User: Which surface of the target does the binder cover, and what are the starting sequences?

Reply: It covers a mostly greasy face built from target helices, with a few polar and charged residues at its rim and neighbouring loops. The target is a DUF218 domain-containing protein from Stappiaceae, and the binder is a 72-residue helical minibinder. All structures and outcomes here come from computation, not from experiment.
Target sequence: MQSRKHPQRPADAIVLLGAAVWTGGRPSPTLLRRIEHAAALYHAGAAPIIVGCGGLGNHPPAEAEVMKRELIALGVPQSAIRTEPRSRNTLENAVFSARILRREKLENTLIVSDRYHLPRAVLCFQTLGFSATGSGPGRSVSNTPLNRWLYACLRETVAYPLYLVKLRAIRKRSGI
Starting binder, the first reference: MIILSEKELRKYLKEEFRPILERAGLGEKTLKKVVDIIMKVILLFPEEIRYNLAKFFARMFIDRMEEYLEEQ

Predicted structure:
């Protein structure tokens, strides 16, 4: 994924989507790769703010809390980090982080997740009125087996139109 | 507006998916399973949009599989 070319223009915020937290509050390899990717984008000047999204999964603490800890360890100043620690799925990532983004008037967003997930994640943020593009670690970094990639592709393919329906209902109720 | 039968939609999806699955080393059994799963979702929607959904699903699935194959 990562082009050696600079982004066309900086985003207002990087929105980092969560993945599993393992026993002991350790980020899963998937979560760690996403965190490292977001930190690299921040240090490259892609955006001045990182919003870390993700609540409690199978193991405490919330994904967003792990993100903040690890981003600080990677040199991202605490003042540049916002956390959204309640979301449990992609739709909630977008809805709950939107409150932070709107309050701080951050319109242009760069969504960080695994690449196979980006179309659905970006759709959620775009539907809520944000300018959104996606970025994620390359597959050589993620090292995902073919059978798991196939499953992920199927999941994302079938989830996408169902999310279109859900997002239209949310837009109607919120007046967007 | 193009309205295809279930049989025609399955044929369309098989023709779209076969090349990318073959490039990944996956055979007709996997192709059938993928198409069956996607058709179950398509059939939840009004008949009038099913062909457009099938085209969209094909692009989504192929693009995600292409990302896997390009990183080898």
């Amino acid at each position: 994924m990562q082009s050696r070319k600079h982004p066309q223009r900086p985003a207002d915020a990087i929105v980092l989507l969560g993945a599993a937290v393992w026993t002991g509050g350790r980020p899963s390899p998937t979560l760690l790769r996403r965190i490292e990717h977001a930190a690299a984008l921040y240090h490259a000047g892609a955006a001045p703010i990182i919003v870390g999204c993700g609540g409690l999964g199978n193991h405490p603490p919330a994904e967003a809390e792990v993100m903040k800890r690890e981003l600080i360890a990677l040199g991202v100043p605490q003042s540049a980090i916002r956390t959204e620690p309640r979301s449990r799925n992609t739709l909630e990532n977008a809805v709950f982080s939107a409150r932070i983004l709107r309050r701080e008037k951050l319109e242009n967003t760069l969504i960080v997740s695994d690449r196979y997930h980006l179309p659905r994640a970006v759709l959620c943020f775009q539907t809520l009125g944000f300018s959104a593009t996606g970025s994620g670690p390359g597959r050589s970094v993620s090292n995902t087996p073919l059978n798991r990639w196939l499953y992920a592709c199927l999941r994302e393919t079938v989830a996408y139109p169902l999310y279109l329906v859900k997002l239209r209902a949310i837009r109607k109720r919120s007046g967007i | 507006m193009i309205i295809l039968s279930e049989k025609e939609l399955r044929k369309y999806l098989k023709e779209e998916f076969r090349p990318i699955l073959e490039r990944a080393g996956l055979g007709e059994k996997t192709l059938k399973k993928v198409v069956d799963i996607i058709m179950k979702v398509i059939l939840l929607f009004p008949e009038e949009i099913r062909y457009n959904l099938a085209k969209f699903f094909a692009r989504m699935f192929i693009d995600r599989m292409e990302e896997y194959l390009e990183e080898q």

User: Trial 1 is the mutation F57Y. Is the F57Y variant predicted to strengthen or weaken binding to the target?

Reply: Predicted to weaken it. Binder residue 57 is on helix 3. The model can't place the complex reliably with either F57 or Y57, so no contacts are available to explain the drop. The mutation adds a hydroxyl to the ring and changes little else. The starting design remains the reference.

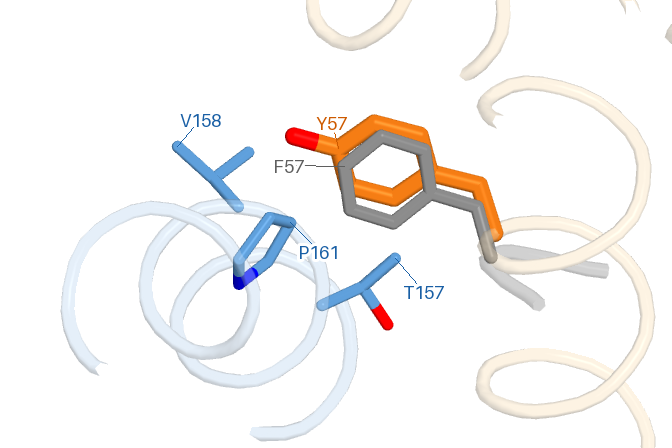
F57Y in close-up, with the old side chain in gray, the new one in orange and target residues T157, V158 and P161 in blue. Only one of the repeated predictions is pictured each time, with dashes for its possible hydrogen bonds; the text goes by what most predictions agree on, which may be fewer bonds.

User: Trial 2 moves along helix 3 to R64E. In the computational model, does it tighten or loosen the complex with the target?

Reply: It loosens the complex. The mutation swaps a long positive side chain for a shorter negative one. Again neither version has a trustworthy placement, so the contacts leave the result unexplained. R64 stays in the reference.

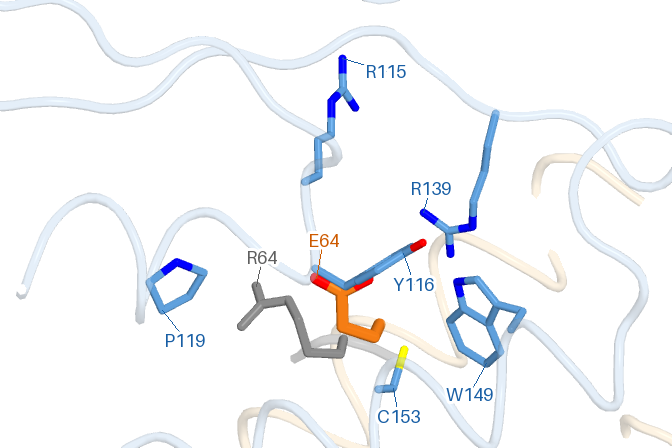
R64E in close-up, with target residues R115, Y116, P119, R139, W149 and C153.

User: Trial 3 takes the same position to a greasy residue, R64L. Does the variant weaken or strengthen the association of the binder with the target?

Reply: Strengthens it, by prediction. The model now settles on a defined interface, in which L64 lies against Y116, P119 and C153 of the target, while its backbone hydrogen-bonds to W149. The likely reason is that an uncharged, apolar side chain suits these largely apolar neighbours better than arginine does. R64L is carried forward as the new reference.

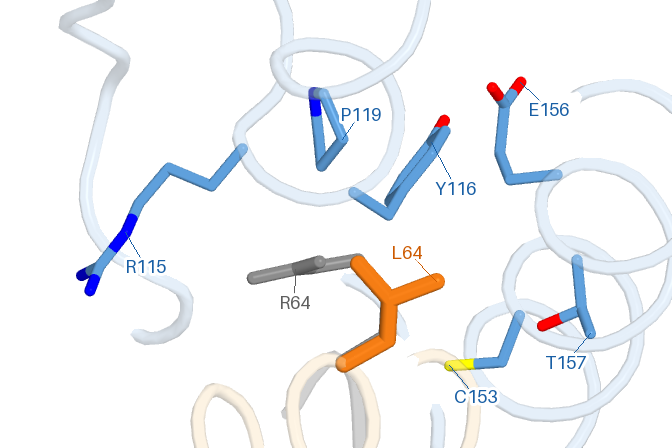
R64L in close-up, with target residues R115, Y116, P119, C153, E156 and T157.

User: Trial 4 tries F57Y again, now alongside L64. True or false: the F57Y variant would outperform the reference in binding the target.

Reply: False; it is predicted to underperform, and by a wide margin. In this reference, F57 sits against T157, V158 and P161 of the target. With Y57 the model loses its reliable placement altogether. Tyrosine's extra polar hydroxyl probably fits poorly beside V158 and P161. The reference keeps F57.

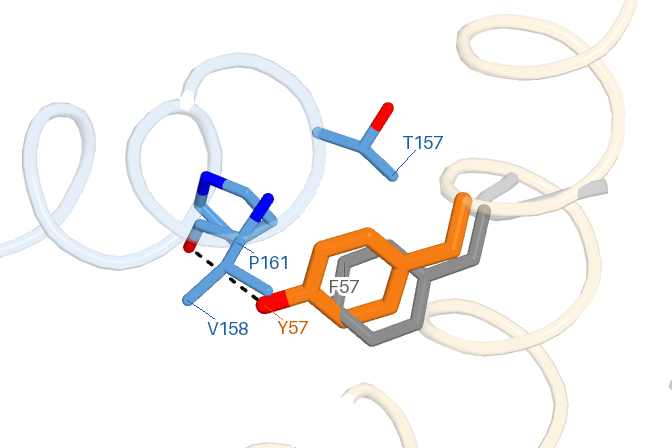
F57Y in close-up, with target residues T157, V158 and P161.

User: Trial 5 turns to helix 2 with I38V. How does it affect this binder compared with the reference?

Reply: It probably matches the reference. I38 rests against the target's L154, and V38, one carbon shorter, keeps only a marginal touch there. That lost contact seems to cost little in the prediction, perhaps because the change in size is so small. I38 stays.

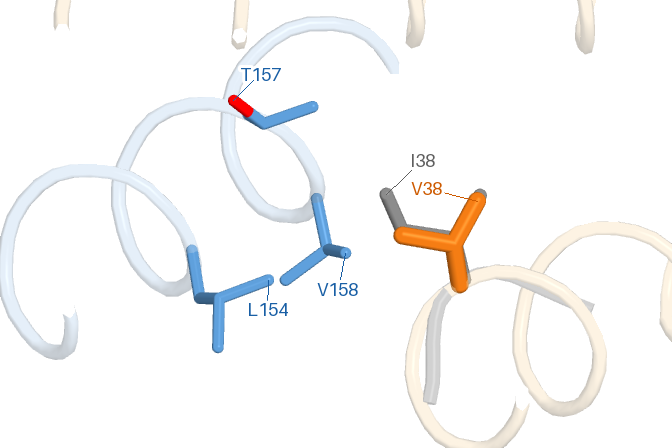
I38V in close-up, with target residues L154, T157 and V158.

User: Trial 6 is F61V, back on helix 3. Could it cost the binder some of its grip on the target?

Reply: Yes, the modelled grip loosens. F61 lies over L150, C153 and L154 of the target, and with V61 the model no longer finds a dependable arrangement. Valine is much smaller than phenylalanine, so it probably fills too little of this greasy patch. F61 stays in the reference.

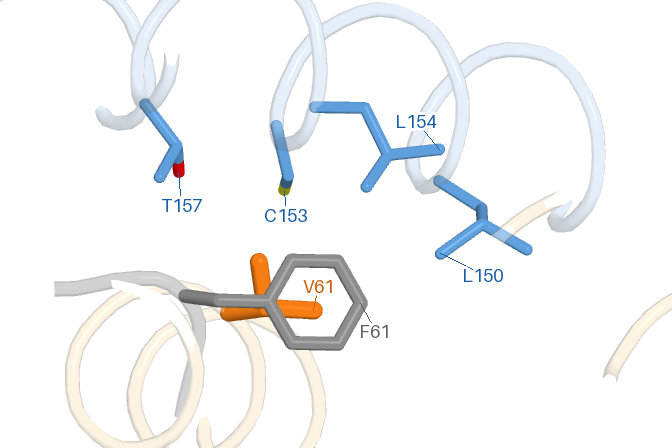
F61V in close-up, with target residues L150, C153, L154 and T157.

User: Trial 7 is L53I, nearer the start of helix 3. Is this variant predicted to strengthen or weaken binding to the target?

Reply: Neither; predicted binding stays about the same. L53 leans on the target's P161, whereas I53 has no lasting contact with the target. The two side chains are equally greasy and differ only in shape, and this single contact appears to matter little. The reference keeps L53.

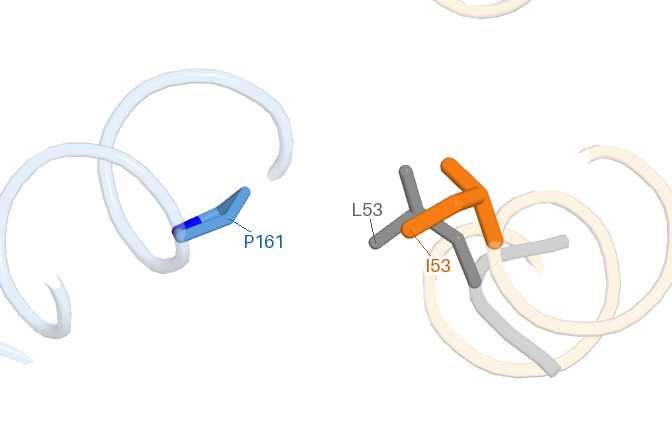
L53I in close-up, with target residue P161.

User: Trial 8 returns to position 64 with L64V. In the computational model, does it tighten or loosen the complex with the target?

Reply: It loosens the complex, severely. The contacts of L64 with Y116, P119 and C153, and its backbone hydrogen bond to W149, are no longer reliably modelled with V64. Valine is also apolar, so greasiness alone doesn't seem to be enough here; its shorter side chain probably reaches less of the target. L64 stays.

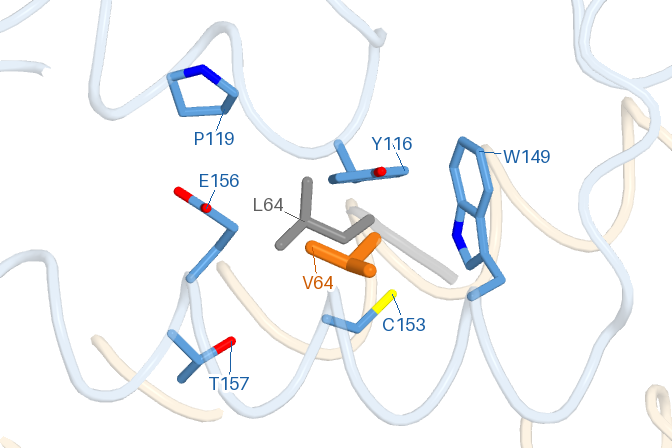
L64V in close-up, the variant laid onto the earlier design's pose, with target residues Y116, P119, W149, C153, E156 and T157.

User: Trial 9 is L26D, in the loop between the binder's first two helices. Does the variant weaken or strengthen the association of the binder with the target?

Reply: Weakens it, according to the model. L26 touches the target's L146, and with D26 the interface is no longer placed with any certainty. A negative charge is probably a poor partner for a leucine. The reference keeps L26.

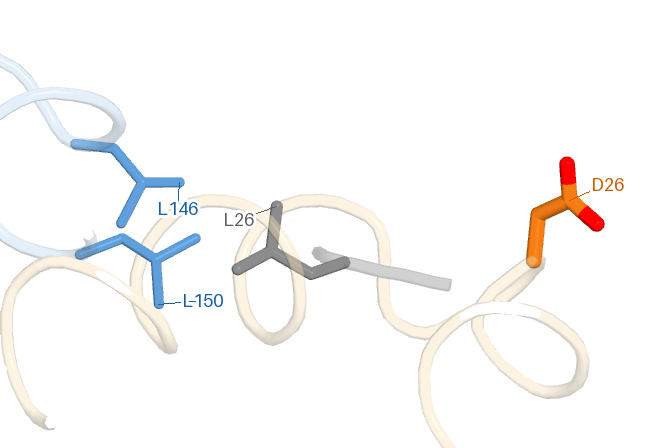
L26D in close-up, the variant laid onto the earlier design's pose, with target residues L146 and L150.

User: Trial 10 puts a larger ring system at position 57: F57W. True or false: the variant would outperform the reference in binding the target.

Reply: False; the prediction is that it would underperform. F57's contacts with T157, V158 and P161 give way to an interface the model can't settle. Tryptophan is bulkier than phenylalanine and may simply be too large for this spot. F57 remains.

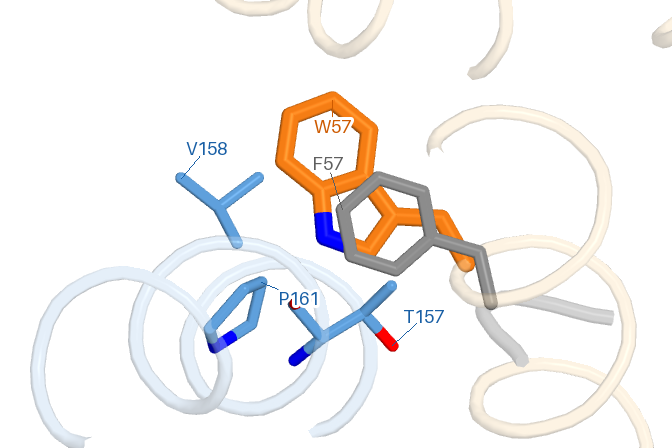
F57W in close-up, with target residues T157, V158 and P161.

User: Trial 11 is F61Y, which keeps the ring and adds a hydroxyl. How does it affect this binder compared with the reference?

Reply: It probably underperforms the reference by a large margin. F61 lies on L150, C153 and L154, and Y61 leaves the model without a dependable interface. The added polar group is probably unwelcome against this apolar patch. The reference still has F61.

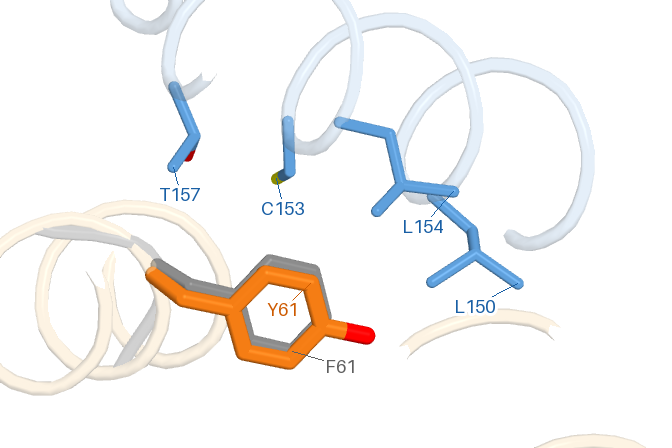
F61Y in close-up, the variant laid onto the earlier design's pose, with target residues L150, C153, L154 and T157.

User: Trial 12 is M60F, one residue earlier on helix 3. Could it cost the binder some of its grip on the target?

Reply: No, the modelled grip tightens. Both M60 and F60 touch the same target residues: P119, E156, T157 and Y160. Phenylalanine's flat aromatic ring may suit P119 and Y160 better than methionine's thin chain. Elsewhere, the side chain of the binder's Y68 gains a hydrogen bond to the backbone of L146. M60F joins R64L in the new reference.

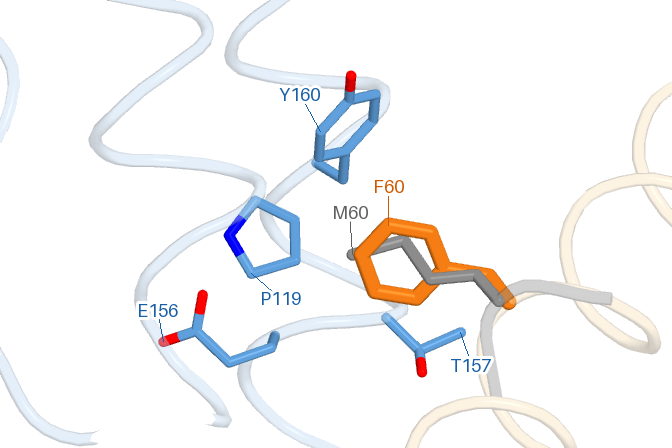
M60F in close-up, with target residues P119, E156, T157 and Y160.

User: Trial 13 replaces the ring at position 57 with a flexible chain, F57M. Is the variant predicted to strengthen or weaken binding to the target?

Reply: Predicted to strengthen it, and by a large step. In the current reference F57 meets T157 and P161; M57 meets both and V158 as well. Other binder residues also gain contacts: I37 with L154, V41 with L162 and F45 with P161. A backbone hydrogen bond from Y68 to R139 is lost. Methionine's slimmer, apolar chain probably lets the surroundings close in better. F57M is carried forward.

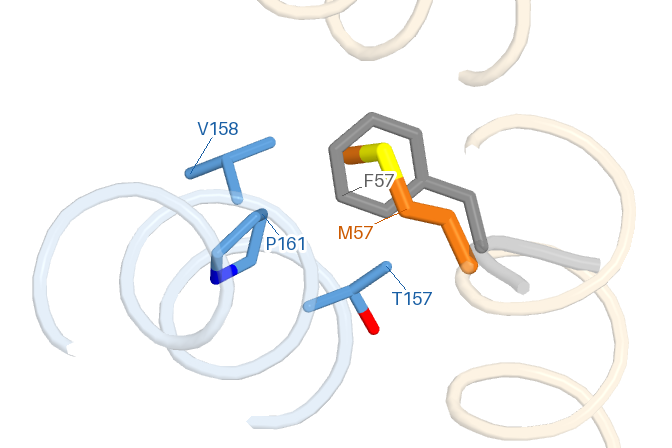
F57M in close-up, with target residues T157, V158 and P161.

User: Trial 14 is M65P, in the middle of helix 3. In the computational model, does it tighten or loosen the complex with the target?

Reply: It loosens the complex, drastically. P65 still touches L150 and C153, just as M65 does, so the damage shows elsewhere: L26 loses L146, M57 loses V158, and L64 loses its backbone hydrogen bond to W149. Proline tends to disrupt helices, which probably disturbs the residues around it. M65 stays.

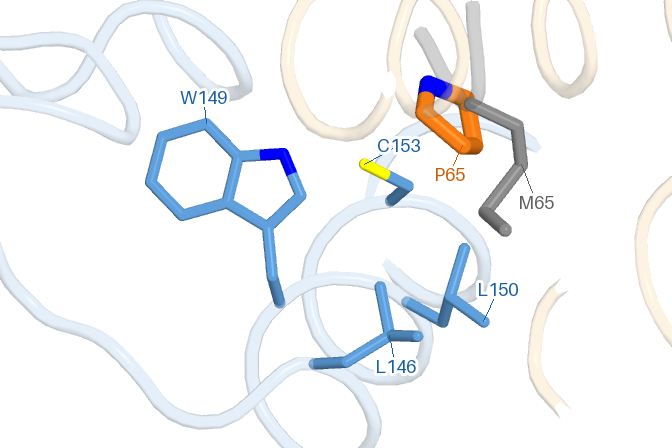
M65P in close-up, with target residues L146, W149, L150 and C153.

User: Trial 15 is Q72E, at the binder's last residue. Does the variant weaken or strengthen the association of the binder with the target?

Reply: Does neither, by prediction. Q72 has only a glancing contact with R139, while E72 forms a salt bridge with it, as opposite charges can. However, V34 loses its contact with L154, and a salt bridge at the chain's end may add little anyway. Q72 is kept.

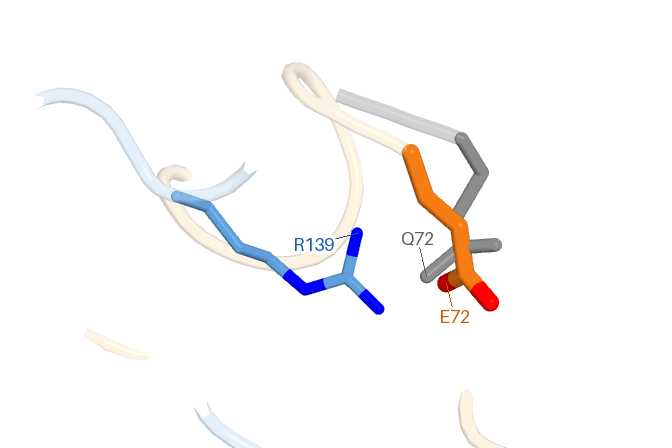
Q72E in close-up, with target residue R139.

User: Trial 16 is Y68F, which removes a hydroxyl near the end of helix 3. True or false: the variant would outperform the reference in binding the target.

Reply: False; the two are predicted to tie. Y68 and F68 both lie against R139, L146 and W149, but only tyrosine's side chain hydrogen-bonds to the backbone of L146. The retained ring contacts probably account for most of this residue's contribution. Y68 stays.

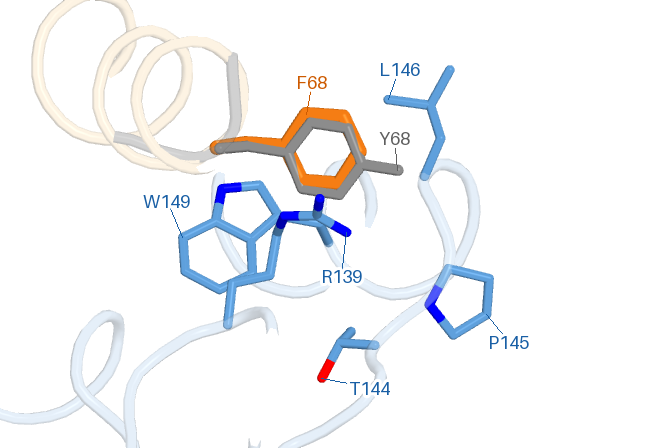
Y68F in close-up, with target residues R139, T144, P145, L146 and W149.

User: Trial 17 is E71A, at the end of helix 3. How does it affect this binder compared with the reference?

Reply: It probably matches the reference. E71's side chain hydrogen-bonds to the backbone of R139 and S140 and rests on R139. A71 gives that up and touches V141 and S142 instead, while I37 loses L154. The contacts alone don't explain why these losses cost so little. The reference keeps E71.

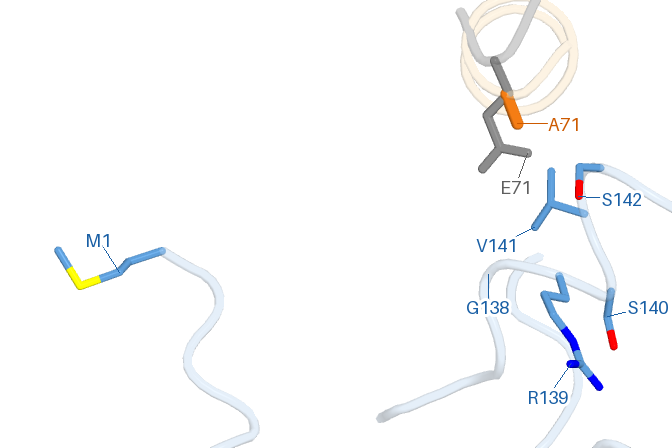
E71A in close-up, with target residues M1, G138, R139, S140, V141 and S142.

User: Which design is the overall best, then?

Reply: The reference from trial 13, which carries R64L, M60F and F57M and is predicted to bind far better than the starting design.
Final binder: MIILSEKELRKYLKEEFRPILERAGLGEKTLKKVVDIIMKVILLFPEEIRYNLAKFMARFFIDLMEEYLEEQ

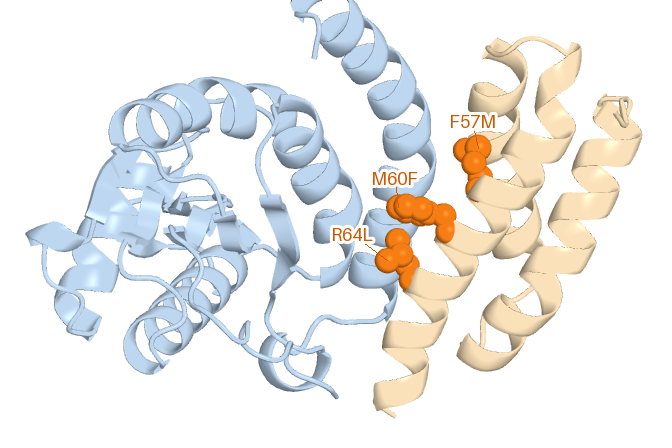
The whole final complex, with the target in pale blue, the binder in pale orange and the side chains that differ from the start as orange spheres.

User: What does this target want from a binder?

Reply: The predictions favor a greasy helix 3 laid along the target's apolar face. Position 64 favors leucine over arginine, glutamate or valine, next to Y116 and C153. Position 61 favors phenylalanine, since both a smaller side chain and an added hydroxyl lose out against L150, C153 and L154. Position 60 favors an aromatic ring over methionine, near P119 and Y160.

Position 57 favors methionine beside T157, V158 and P161. Tyrosine and tryptophan both fall short of phenylalanine there, though they were tried before M60F was in place.

Around this core, the predictions favor keeping an apolar residue at 26, against L146, and avoiding proline at 65. Positions 38 and 53 tolerate small changes among greasy residues. At the polar edge, the Y68 hydroxyl, the E71 carboxylate and a charge at 72 each make little predicted difference when changed singly. E67 forms a salt bridge with R115 in the final model, but no trial tests its worth. Whether any of these designs really binds remains unknown.